Tuning a helical minibinder against a DUF4177 protein

The starting design was a 75-residue minibinder, and its target was a DUF4177 domain-containing protein from Flammeovirga, of which the sequence here may be a single domain. All structures and binding outcomes were computed, and none was checked by experiment.

Target sequence: MYKTVHLKTKKESRRTTSDRLRSVKVSGEETSASVDECIQAHAAEGFKLVSITPLVSASSSNVGTGGWGFSYTEGLVIVFEK

Starting design: SEYDLNGPGAALVDQIDDPDVREYVRAARREKNPERRRARLLVMLALLEGSPADGAEQRRRKREYIAIVRELLRQ

Predicted structure:
Amino acid sequence: MYKTVHLKTKKESRRTTSDRLRSVKVSGEETSASVDECIQAHAAEGFKLVSITPLVSASSSNVGTGGWGFSYTEGLVIVFEK
Amino acid sequence: SEYDLNGPGAALVDQIDDPDVREYVRAARREKNPERRRARLLVMLALLEGSPADGAEQRRRKREYIAIVRELLRQ
């Protein structure tokens, strides 16, 4: 039996010296904590983690220079099996 | 098995020259619970796989970092 869960990534909120500019990046730490909570809840029901797949938004055109486009990853598709 | 902080995994992480990716991987490796550590590395892998790579340099970095994270997961 397979179960698929869609989980939104957590965004890193960072204020600049101007409140009108916010860097929007996926928080790896907060996203990982959210995923871990999801895994633990499903493990209690007998599910095992199978896969984690990125769900990428196509709407952003402003990939940061020198960095990765982590801001494009809107969510994760998590597959469980029992 | 030895702790990741001083083993071959630490040398692999030092090869990551993007500070955001390097910081995420280092934080994941500091997680003492092995199941949580694995889950954090899997999230990092998914974020890397979902990242657009426009140009030869970004494609090279994407491939290199994915390979590093996969090796860390194997260890």
């Amino acid at each position: 039996m397979y179960k698929t869960v869609h989980l939104k990534t957590k965004k890193e909120s960072r204020r600049t010296t101007s409140d009108r500019l916010r860097s929007v990046k996926v928080s790896g730490e907060e996203t990982s904590a959210s995923v871990d909570e999801c895994i633990q809840a499903h493990a209690a029901e007998g599910f095992k983690l199978v896969s984690i797949t990125p769900l990428v938004s196509a709407s952003s055109s402003n990939v940061g220079t020198g960095g990765w486009g982590f801001s494009y990853t809107e969510g994760l598709v998590i597959v469980f099996e029992k | 098995s030895e702790y990741d902080l001083n083993g071959p995994g630490a040398a692999l992480v030092d090869q990551i020259d993007d500070p955001d990716v390097r910081e995420y991987v280092r934080a994941a490796r500091r997680e003492k619970n092995p199941e949580r550590r694995r889950a954090r590395l899997l999230v990092m892998l998914a974020l890397l796989e979902g990242s657009p790579a426009d140009g030869a340099e970004q494609r090279r970095r994407k491939r290199e970092y994915i390979a590093i994270v996969r090796e860390l997961l194997r260890q």

The binder's helix 4 lay across a helix and several strands of the target. Its Arg36 formed a salt bridge with target Asp36, while Arg40 and Val43 rested against Ser32 and Val35 of the same target helix. Binder Leu42 and Ala46 met target Ile52 on a strand, and binder Leu47 reached target Val26, Phe70 and Thr73. From helix 3, Tyr24 leaned on target Gly28 and Phe70. Several binder residues, including Val21, gathered around Trp68 in a target loop.

1. With V43S, in helix 4, predicted affinity fell. Valine had made a nonpolar contact with target Val35, and the serine mutant could not be placed reliably on the target. A small polar side chain probably suited this hydrophobic spot poorly. The starting design remained the running best.

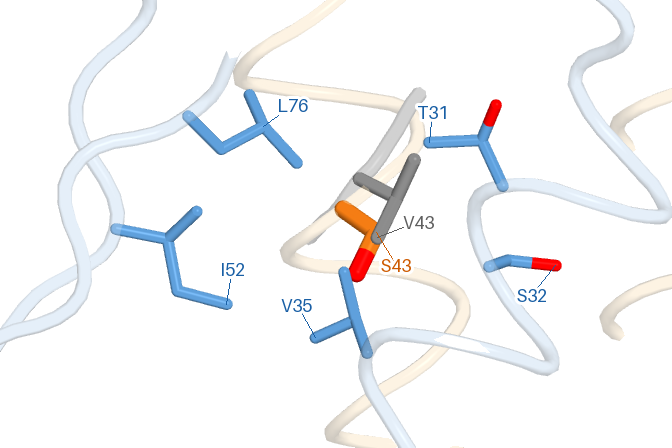
V43S, with the old side chain in gray, the new one in orange, and target Thr31, Ser32, Val35, Ile52 and Leu76 in blue. Only one of the repeated predictions is pictured each time, with dashes for its possible hydrogen bonds; some don't hold up in repeat predictions, and the text doesn't count them.

2. R36L, earlier in helix 4, was predicted to be helpful and became the running best. Leucine gave up the salt bridge to target Asp36 and instead lay against target Asp36, Ile39 and Gln40, while binder Arg40 lost touch with target Ser32. A close fit along the target helix apparently outweighed the charge pair.

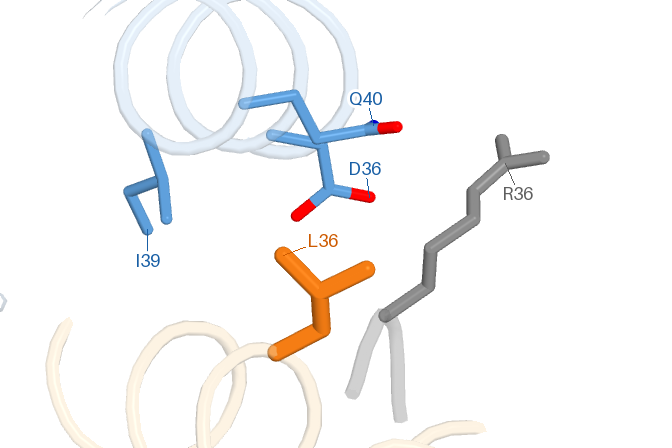
R36L beside target Asp36, Ile39 and Gln40.

3. L47F, late in helix 4, was expected to reduce affinity and was dropped. Leucine had touched target Val26 and Thr73, with its backbone hydrogen-bonded to target Ser71. Phenylalanine kept Thr73 but traded the others for target Thr9, Val24, Ser27, Gly28 and Thr31. The ring may have been too bulky to sit where leucine had.

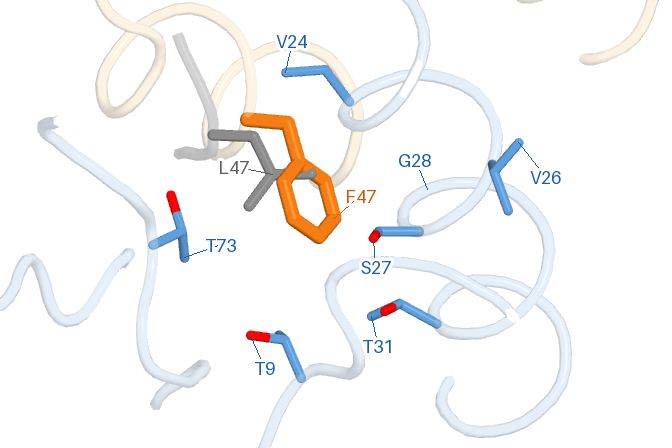
L47F among target Thr9, Val24, Val26, Ser27, Gly28, Thr31 and Thr73.

4. L36N made predicted affinity fall sharply, so leucine stayed. Where the running best had packed against target Asp36, Ile39 and Gln40, this mutant had no dependable bound arrangement. Asparagine is close to leucine in size, which suggests that its polarity was the difficulty.

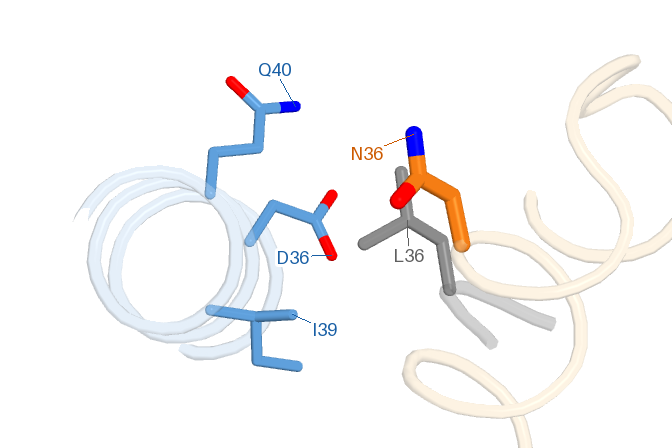
L36N with target Asp36, Ile39 and Gln40.

5. A39G, within helix 4, was expected to enhance affinity and joined the running best. Alanine had only grazed target Val35, Ile39, Leu49 and Ile52, and glycine still grazed all but Val35. Binder Arg38 gained a hydrogen bond to the backbone of target Leu49. Glycine usually destabilizes helices, but removing the methyl group may have let this one settle closer.

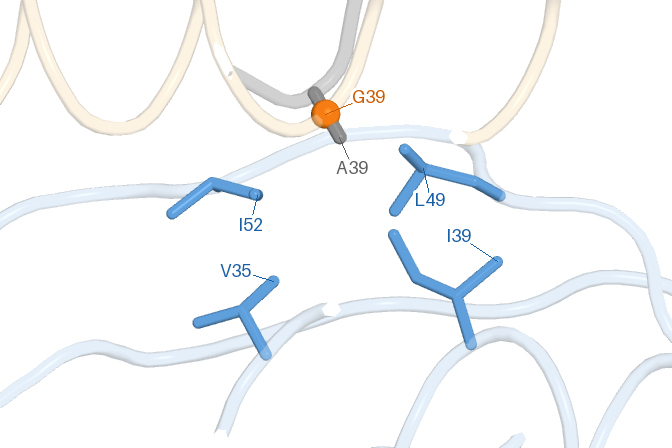
A39G facing target Val35, Ile39, Leu49 and Ile52.

6. R40K in helix 4 and E64S in helix 5 together raised predicted affinity, and both were kept. Arg40 had by now formed a salt bridge with target Asp36; lysine preserved it and added a hydrogen bond to target Ser32. Position 64 had no lasting target contact in either form. The lysine offers a plausible explanation, but neither mutation was tested alone.

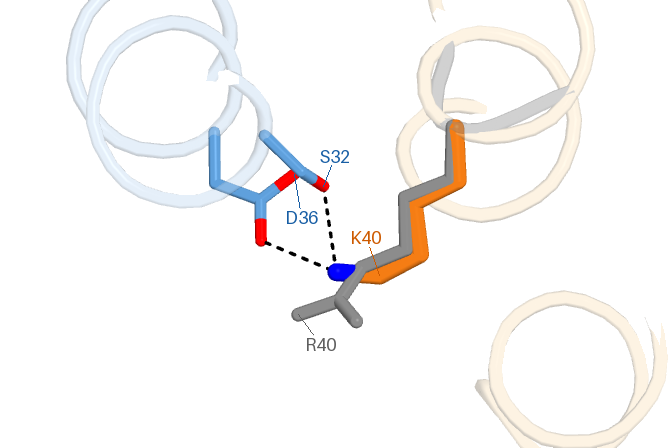
R40K next to target Ser32 and Asp36.

7. R38M, in helix 4, was predicted to be harmless but brought no gain and was not adopted. Arginine's hydrogen bonds to the backbone of target Leu49 and Val50 gave way to methionine packing against Leu49. The two kinds of contact seemed to be worth about the same.

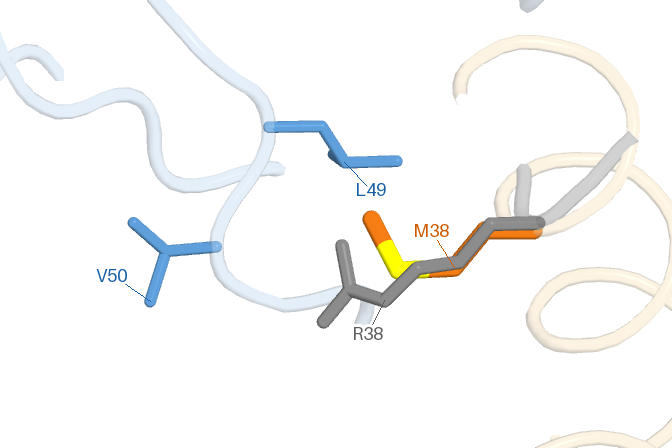
R38M alongside target Leu49 and Val50.

8. Q58R, in helix 5, left predicted affinity about level, and the running best stood. Glutamine had merely brushed target Thr65 and Gly66, and arginine found no consistent partner, as might be expected at the rim of an interface.

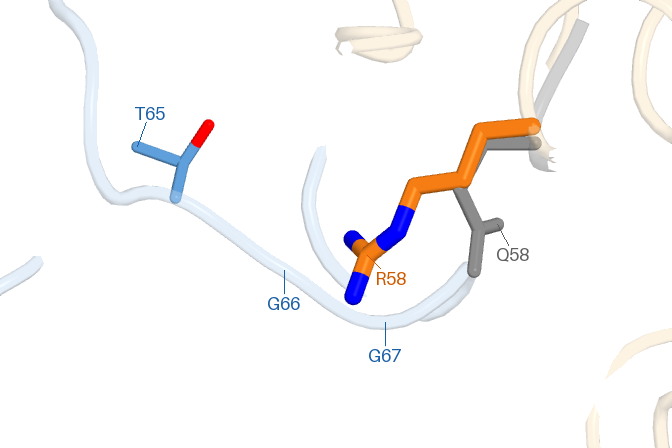
Q58R near target Thr65, Gly66 and Gly67.

9. L36N combined with V43I, both in helix 4, was predicted to be very harmful and was discarded. Asn36 hydrogen-bonded to target Gln40 but lost target Ile39, while Ile43 reached target Ile52 as well as Val35. The binder shifted, gaining some contacts but losing the hydrogen bonds from its Arg38 to target Val50 and its Lys40 to target Ser32. Since L36N had been damaging alone, the effect of V43I remained unclear.

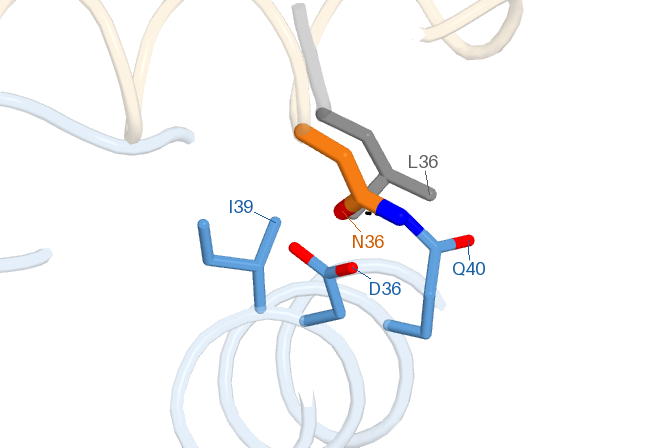
L36N in the double mutant, with target Asp36, Ile39 and Gln40.

10. With V21I in helix 3 and L47Y in helix 4, predicted affinity fell steeply, and neither was kept. Position 21 stayed against target Trp68. Tyr47 hydrogen-bonded to target Thr31 but lost leucine's contacts with target Val26, Trp68 and Ser71. Binder Tyr24 also let go of target Ser32, and the Ala46 backbone lost its bond to target Thr73. Together with L47F, this hinted that rings fit poorly at 47, although V21I may have contributed.

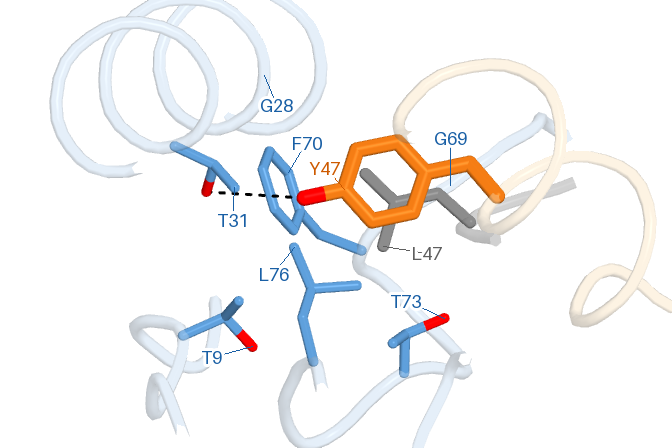
L47Y among target residues including Thr31, Phe70 and Thr73.

11. L36H in helix 4, D54E in the following loop and Q58E in helix 5 were expected to reduce affinity greatly and were set aside. Histidine kept target Asp36 and Ile39 but lost Gln40. The glancing contacts of positions 54 and 58 with target residues 63 to 66 dwindled. Losing leucine was a likely cause, though the mutations were not separated.

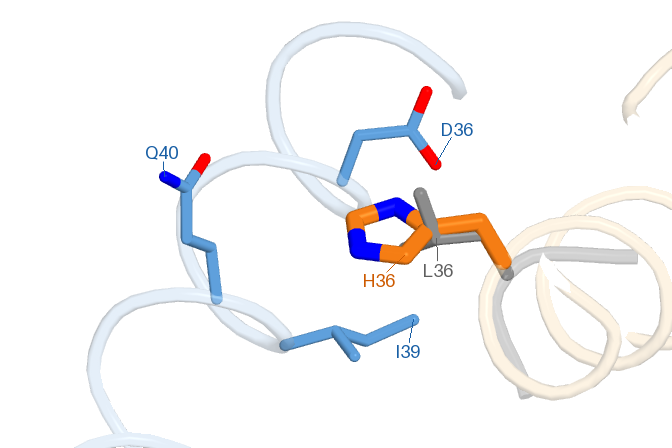
L36H opposite target Asp36, Ile39 and Gln40.

12. L42Q, in helix 4, was predicted to be strongly harmful, so Leu42 remained. Glutamine still lay against target Ile52 and even added a hydrogen bond to its backbone. That bond perhaps failed to repay the cost of taking a polar amide out of water.

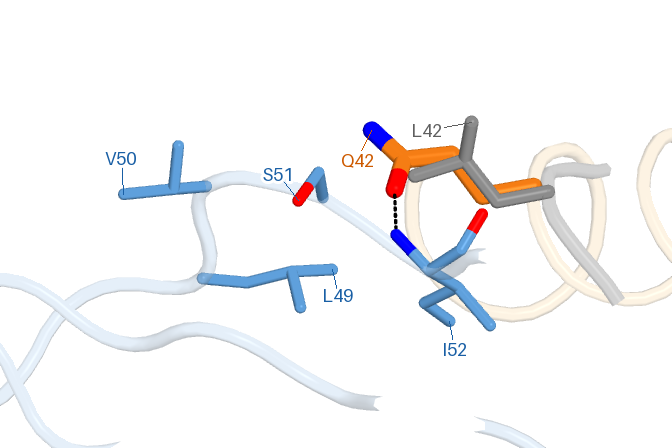
L42Q beside target Leu49, Val50, Ser51 and Ile52.

13. E35D, early in helix 4, made little difference to predicted affinity and was not carried forward. Glutamate had packed against target Ile39 and Leu49 and hydrogen-bonded to the Leu49 backbone, whereas the shorter aspartate only skimmed Ile39. Binder Tyr24 also lost its bond to target Ser32. A new contact between binder Leu42 and target Leu49 may have compensated.

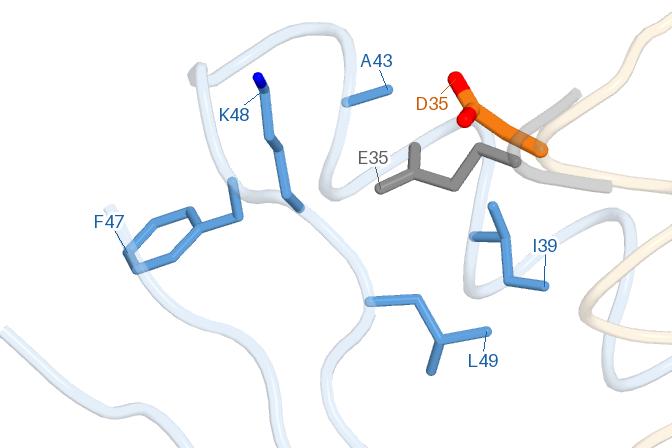
E35D with target Ile39, Ala43, Phe47, Lys48 and Leu49.

14. V43T lowered predicted affinity, and valine was retained. Firm packing against target Val35 became faint contact with target Thr31, Val35, Ile52 and Leu76. The binder moved, and its Tyr24, Ala46 and Leu47 each lost an interaction. Threonine nearly matches valine in shape, so, as with serine, the hydroxyl was probably unwelcome.

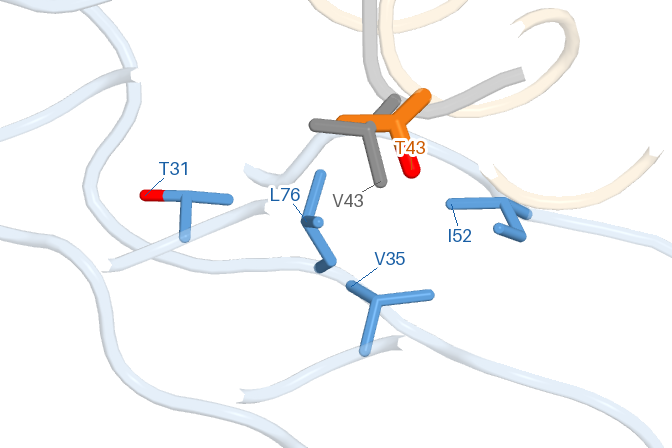
V43T facing target Thr31, Val35, Ile52 and Leu76.

15. Y24F in helix 3, with L36I and G39A in helix 4, caused a large fall in predicted affinity and was rejected. No trustworthy complex emerged. The mutations removed the hydroxyl available to target Ser32, changed the branching beside target Ile39, and restored a methyl group near target Leu49 and Ile52. Any of these could have mattered.

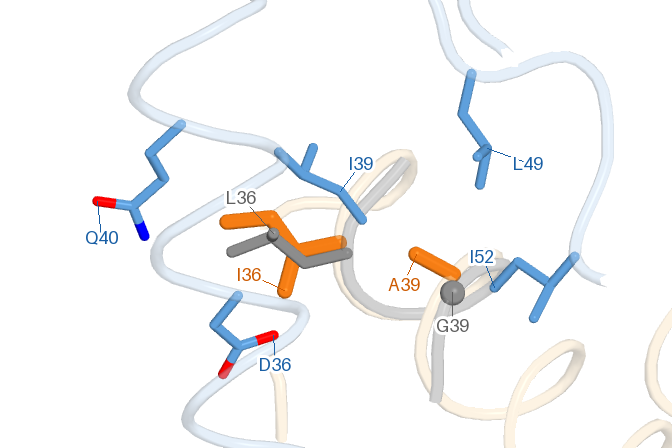
L36I and G39A with target Asp36, Ile39, Gln40, Leu49 and Ile52.

16. E49L near the end of helix 4, with P52T and D54F in the next loop, was predicted to be helpful, and this mutant became the running best. Position 49 still only brushed target Pro54. Pro52 had rested on target Phe70 and Tyr72; threonine, which has the backbone NH and hydroxyl that proline lacks, instead hydrogen-bonded with target Ser71. Asp54 had hardly reached the target, whereas Phe54 packed against its aromatic Trp68 and Phe70. Binder Gly50 replaced Leu47 in bonding to target Ser71, and Tyr24 lost its bond to target Ser32. No single mutation could be credited.

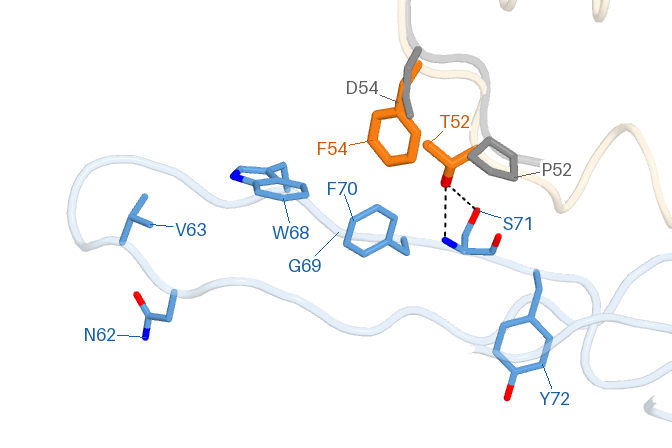
P52T and D54F near target residues including Trp68, Phe70, Ser71 and Tyr72.

17. E35I was expected to reduce affinity severely, so glutamate stayed. Isoleucine made only light contact with target Ile39 and Leu49, and both position 35 and binder Arg38 lost their hydrogen bonds to the Leu49 backbone. Aspartate had shed the direct contacts at 35 harmlessly, so the lost negative charge or the disturbance of Arg38 may explain the difference.

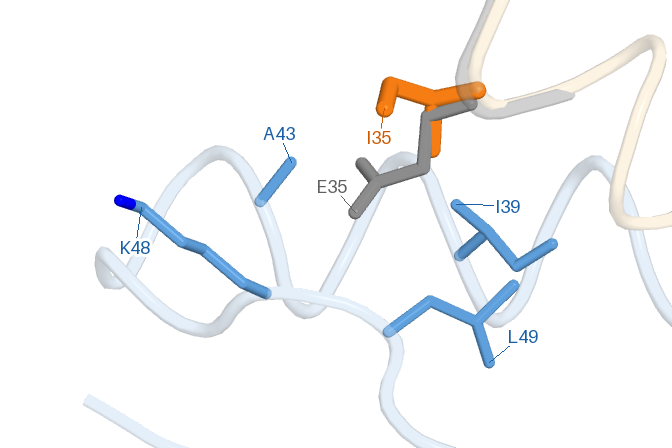
E35I beside target Ile39, Ala43, Lys48 and Leu49.

The overall best was mutant 16, carrying R36L, A39G, R40K, E49L, P52T, D54F and E64S. Its predicted affinity was far above that of the starting design, and its interface was modelled with confidence.

Final design: SEYDLNGPGAALVDQIDDPDVREYVRAARREKNPELRRGKLLVMLALLLGSTAFGAEQRRRKRSYIAIVRELLRQ

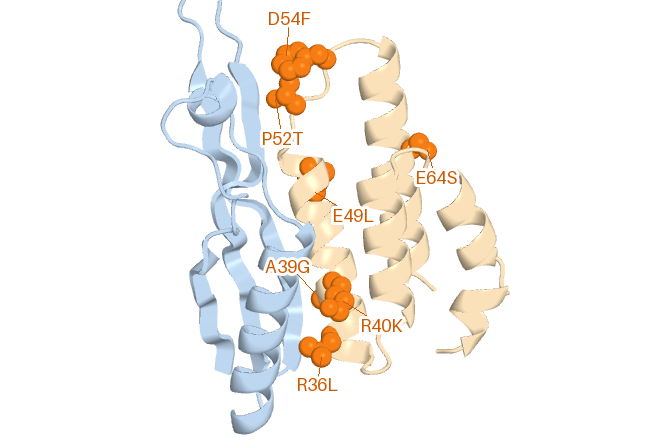
The final complex, with the target in pale blue, the binder in pale orange and the side chains that differ from the start as orange spheres.

For this target, the predictions favored an aliphatic face on binder helix 4: Leu36 against target Ile39 and its neighbors, Leu42 on target Ile52, Val43 on target Val35, and Leu47 on target Val26 and Thr73, with glycine at 39. Around that face they favored an acidic residue at 35 and accepted arginine or methionine at 38. As parts of combined changes, they also favored Lys40 beside target Ser32 and Asp36, hydrogen-bonding Thr52 at target Ser71, and aromatic Phe54 against target Trp68 and Phe70. They argued against polar side chains at binder positions 36, 42 and 43, aromatic rings at 47, and isoleucine at 35.